Biochemist: The target is a putative acetyltransferase from Fructobacillus.

Target sequence: MTQIRKITPNDDAALKNIIQSSLKSFGLNIKGTAYFDPELGQMSRFYDAKDNRDYYVALSDEGEVFGGAGFAEYDNEQRVAELQKLYLSEASRGQGLSYQLIELVINEARKAGYQQLYLETHHKLESAVHVYQKVGFREIDAPLKEAQHNACDQFFILDL

Starting minibinder: QLSAEEILAALSPEKREAALAAREQAEEYGGYYEETPAEWERLYDFYDEVLGVDRETLKRLLRQ

Structural biologist: All structures and effects here come from comparing computed models of the interface, not from measurements.

Biochemist: What does T36->Y do in the binder's loop?

Structural biologist: It is predicted to strengthen binding greatly. Threonine rests against target K31, while tyrosine reaches both K31 and F36, so the ring probably helps by covering more nonpolar surface. This design becomes the reference.

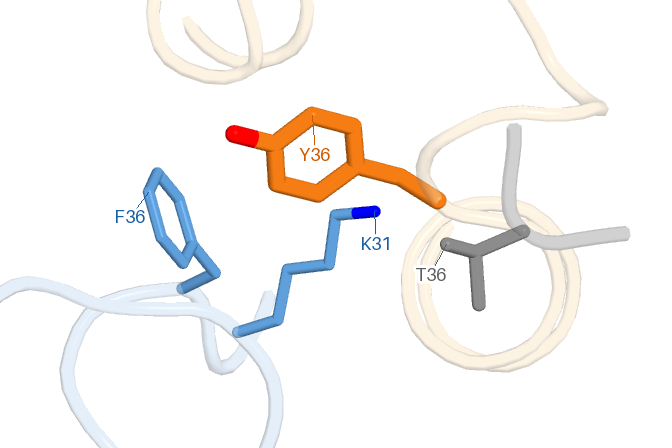
T36->Y beside target K31 and F36, with the old side chain gray, the new one orange and target residues blue. These views use one predicted model apiece and draw its polar contacts as dashes; only those that persist from model to model count as bonds in the text.

Biochemist: How about L43->M with Y47->F, in helix 3?

Structural biologist: Together they are predicted to weaken binding sharply. Methionine meets target P38 more fully than leucine, but phenylalanine lacks the hydroxyl that hydrogen-bonds to target Q42, and the binder shifts. That bond may matter, though neither change is isolated.

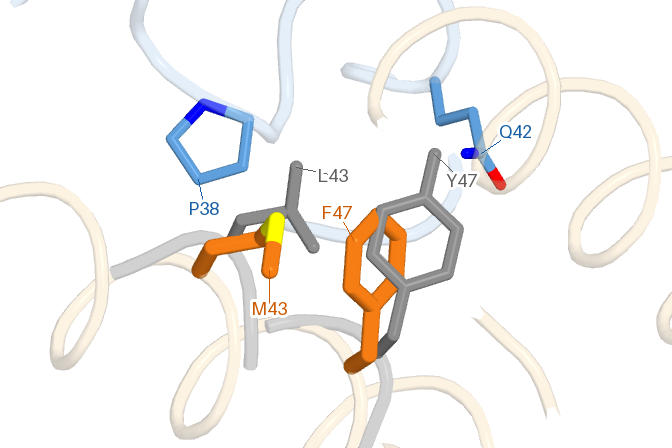
L43->M and Y47->F with target P38 and Q42.

Biochemist: And A21->Q in helix 2?

Structural biologist: Predicted binding is essentially unchanged. Either side chain only grazes target Q42, and contacts elsewhere are traded as the binder moves. Alanine stays.

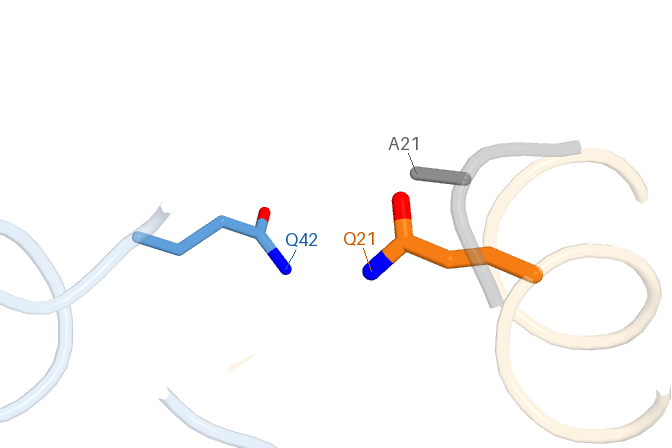
A21->Q near target Q42.

Biochemist: What about the binder's F46->R, in helix 3?

Structural biologist: That is predicted to destabilize the complex severely. The phenylalanine nestles among target P38, E39, Q42 and F46; with arginine, the binder cannot be placed reliably. This patch seems to prefer a nonpolar ring to a charge.

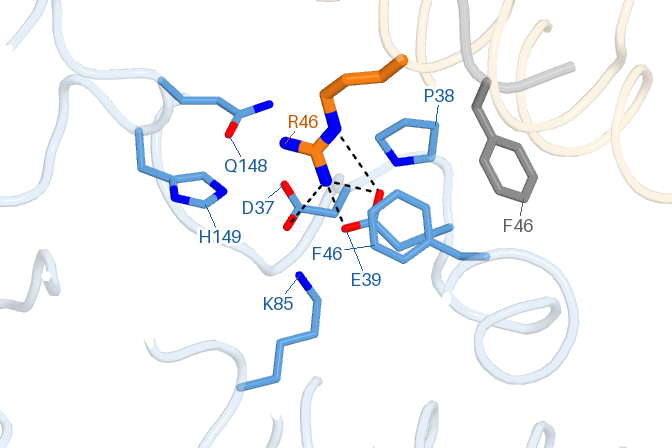
F46->R amid target residues including P38, E39 and F46.

Biochemist: Suppose Q25->N in helix 2 comes with L51->F in helix 3?

Structural biologist: The pair is predicted to boost binding, and both enter the reference. The shorter asparagine keeps a hydrogen bond to target P38's backbone but loses the one to D37. Phenylalanine retains leucine's contact with target R45 and adds Q42. Broader packing could explain the gain, but the credit can't be divided.

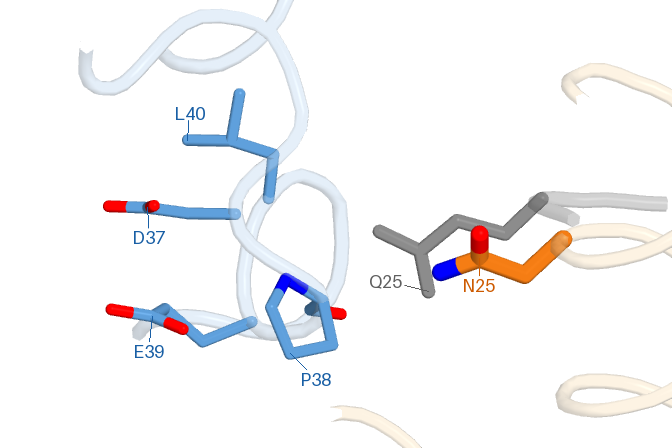
Q25->N beside target D37, P38, E39 and L40.

Biochemist: What follows from D48->S and F51->L, both in helix 3?

Structural biologist: They are predicted to diminish binding drastically. Binder D48 has no consistent partner, whereas F51 lies against target Q42 and R45. The new arrangement is uncertain, and since earlier designs tolerate leucine, losing the ring may not explain everything.

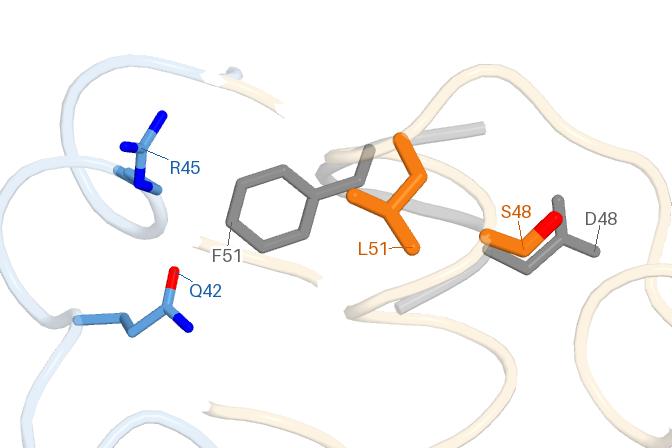
D48->S and F51->L with target Q42 and R45.

Biochemist: How does A21->Q fare on the present reference?

Structural biologist: It makes little difference to predicted binding and isn't kept. Glutamine now hydrogen-bonds to target Q42, but binder Y47 and F51 lose their contacts with that residue, perhaps cancelling the benefit.

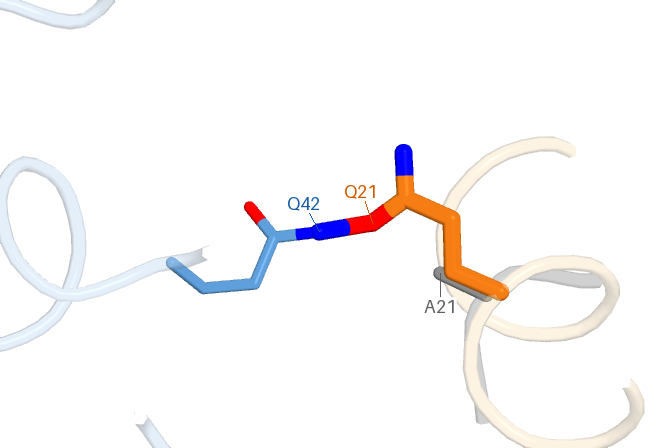
A21->Q alongside target Q42.

Biochemist: And Y47->R in helix 3?

Structural biologist: Binding is predicted to weaken greatly. Tyrosine hydrogen-bonds to target Q42, while the arginine design finds no dependable placement. Arginine can donate hydrogen bonds too, so its charge or flexibility may be the trouble.

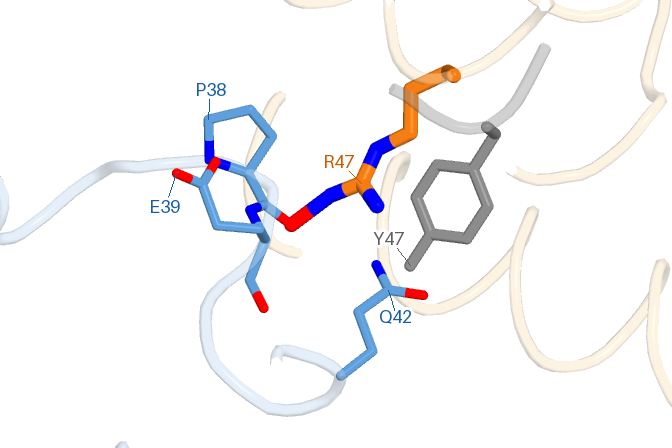
Y47->R near target P38, E39 and Q42.

Biochemist: What of E14->W in helix 2, together with F46->Y?

Structural biologist: A large destabilization is predicted, leaving the binder's position unclear. Tryptophan cannot reproduce E14's salt bridge with target R45, and tyrosine adds a hydroxyl to the ring that sits against target P38, E39 and F46. Either could be costly.

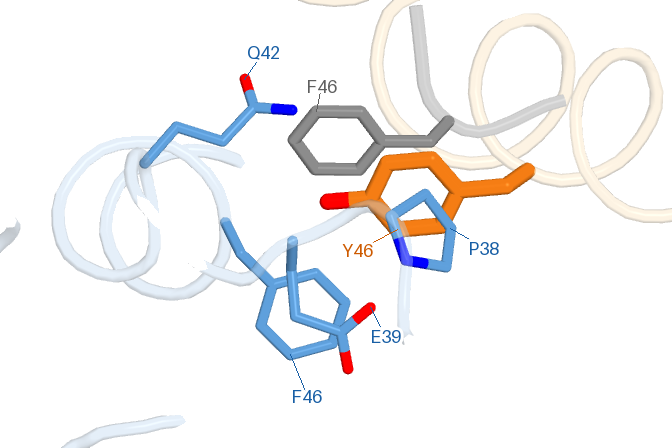
F46->Y among target P38, E39, Q42 and F46.

Biochemist: Take N25->I with E49->Q, in helices 2 and 3.

Structural biologist: These are predicted to diminish binding substantially. Isoleucine touches target P38, but its side chain cannot hydrogen-bond to the backbone there. Glutamine still contacts target K50 and R53, without glutamate's salt bridges. Both polar losses plausibly contribute.

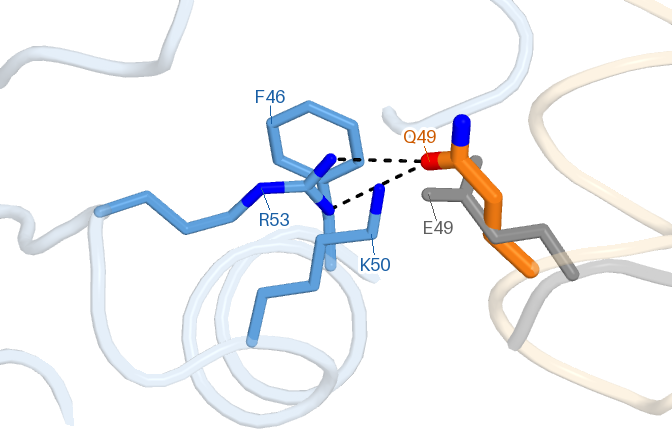
E49->Q with target F46, K50 and R53.

Biochemist: What happens with Y32->L in the loop, plus F51->E?

Structural biologist: This design is predicted to weaken binding. Leucine gives up tyrosine's packing against target K31 and F36. Glutamate replaces the ring's contacts at target Q42 and R45 with a salt bridge to R45, and the binder shifts. The new charge pair apparently doesn't offset the losses.

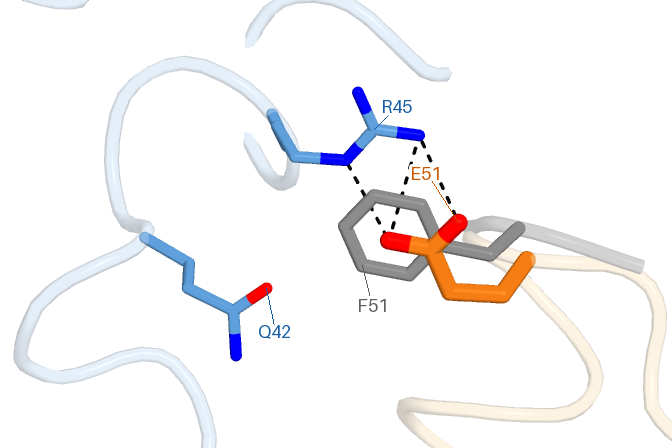
F51->E beside target Q42 and R45.

Biochemist: And the loop change Y36->N with F51->L?

Structural biologist: They are predicted to destabilize the complex greatly, and no trustworthy arrangement emerges. One ring is removed from target K31, the other from Q42 and R45. Lost aromatic packing is a likely cause, though each position's share is unknown.

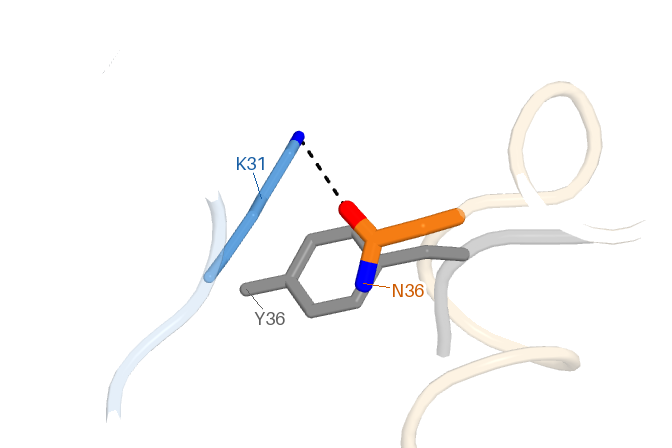
Y36->N near target K31.

Biochemist: What does Y32->P do alone?

Structural biologist: It is predicted to diminish binding. Proline makes no lasting contact where tyrosine leans on target K31 and F36, and the binder repositions, bringing its Y36 against target N150. Both the missing ring and proline's constraint on the loop could matter.

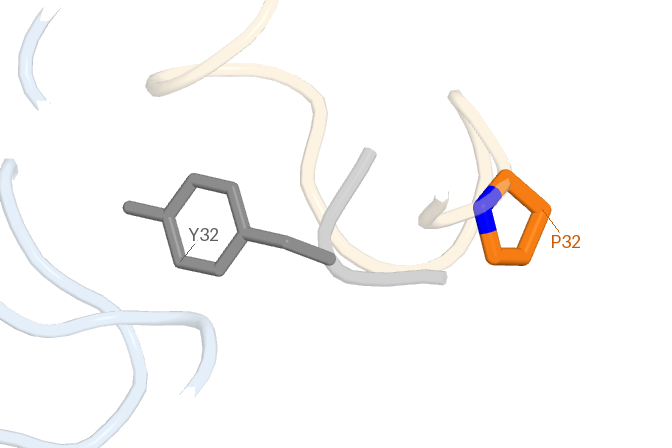
Y32->P with the old binder laid onto the new pose, and no target residue close enough to draw.

Biochemist: How about Y47->H and E49->R in helix 3?

Structural biologist: Predicted binding weakens dramatically. Histidine preserves the hydrogen bond to target Q42, but arginine loses the salt bridges to target K50 and R53. Reversing the charge beside that positive pair is the likelier culprit, although histidine isn't cleared.

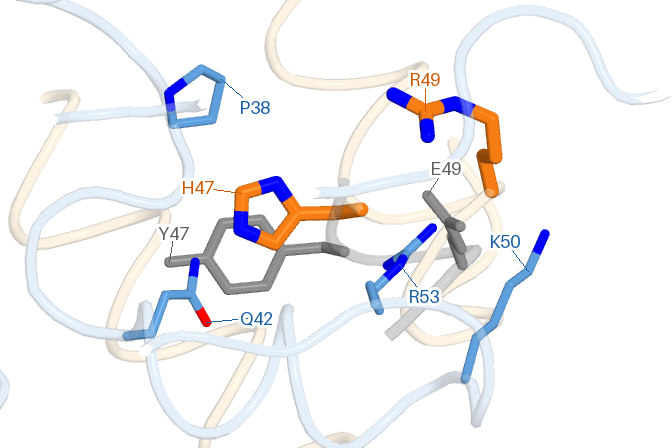
Y47->H and E49->R with target P38, Q42, K50 and R53.

Biochemist: What about L43->R in helix 3, with K59->R in helix 4?

Structural biologist: The combination is predicted to stabilize the complex and becomes the reference. Where leucine merely brushes target P38, R43 lies along it and hydrogen-bonds to target F36's backbone. Binder position 59 has no steady contact either way, so R43 is the more plausible, though unproven, contributor. The binder also shifts, moving N25's backbone partner from target P38 to F36.

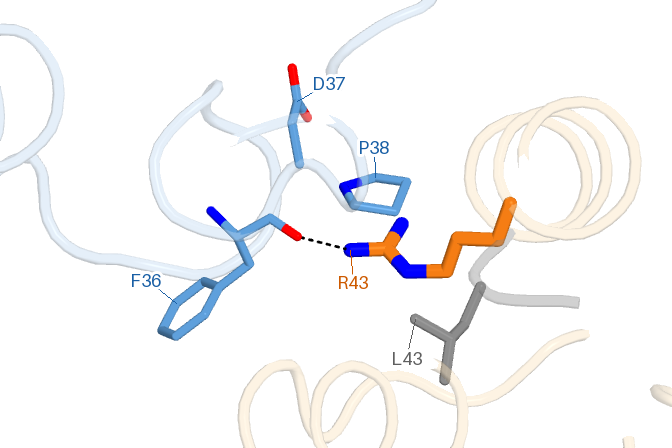
L43->R beside target F36, D37 and P38.

Biochemist: And E35->Q in the loop?

Structural biologist: That is predicted to weaken binding. Glutamate only skims target N150, and glutamine has no regular partner. Elsewhere, binder F51 loses target Q42, but the local contacts don't really explain the result.

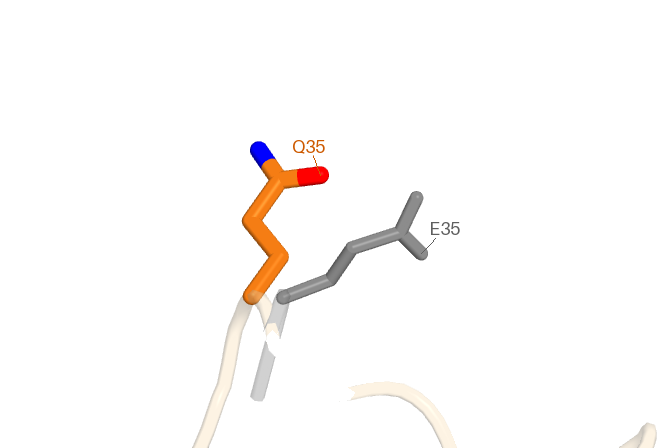
E35->Q, with no target residue near enough to show.

Biochemist: What comes of A38->F and F46->I in helix 3?

Structural biologist: They are predicted to diminish binding steeply. Phenylalanine, like alanine, touches target E146, and isoleucine keeps the contacts with target P38, E39 and F46. Those unchanged partners explain little, but binder N25 and R42 lose hydrogen bonds to the target backbone, suggesting a poorer fit.

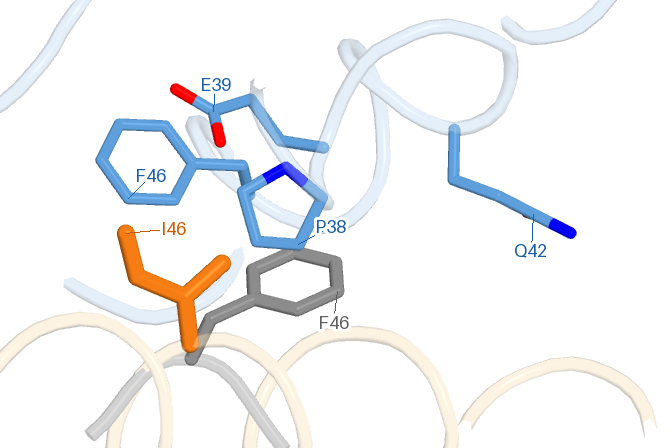
F46->I among target P38, E39, Q42 and F46.

Biochemist: Which design is best overall?

Structural biologist: The one carrying Q25->N, T36->Y, L43->R, L51->F and K59->R. It is predicted to bind far more strongly than the start, with a confidently modelled interface.

Final sequence: QLSAEEILAALSPEKREAALAARENAEEYGGYYEEYPAEWERRYDFYDEVFGVDRETLRRLLRQ

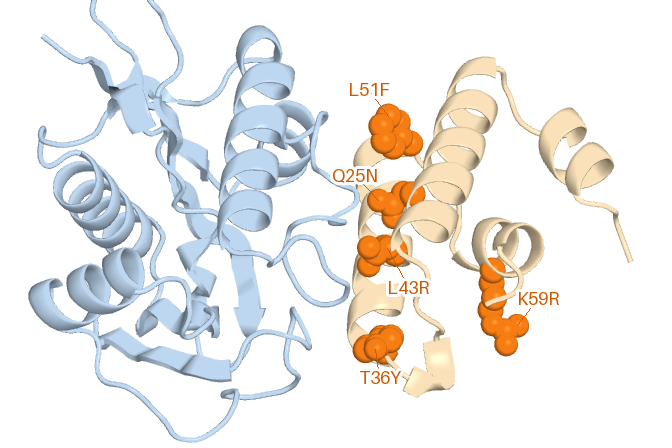
The final complex, with the target pale blue, the binder pale orange and side chains that differ from the start as orange spheres.

Biochemist: So what does this target want from a binder?

Structural biologist: The predictions favor aromatic packing and backbone hydrogen bonds around the target's F36 to Q42 loop. Binder helix 3 carries most of the interface, with phenylalanine at 46 against target P38, E39 and F46, tyrosine at 47 now against P38, and phenylalanine at 51 against Q42 and R45. Hydrogen-bond donors at binder positions 25 and 43, asparagine and arginine, reach the backbone of target F36.

Complementary charges flank that patch: binder R42 pairs with target D37, and binder E49 with target K50 and R53. In the binder's loop, tyrosine at 36 is the clearest single gain, although it ends up against target N150, and Y32 and E35 are preferred to the replacements tried.

The predictions argue most directly against arginine at binder positions 46 and 47. Other replacements at 46, removing the negative charge at 49 and giving up the ring at 51 also look unfavorable, though that evidence comes from paired changes.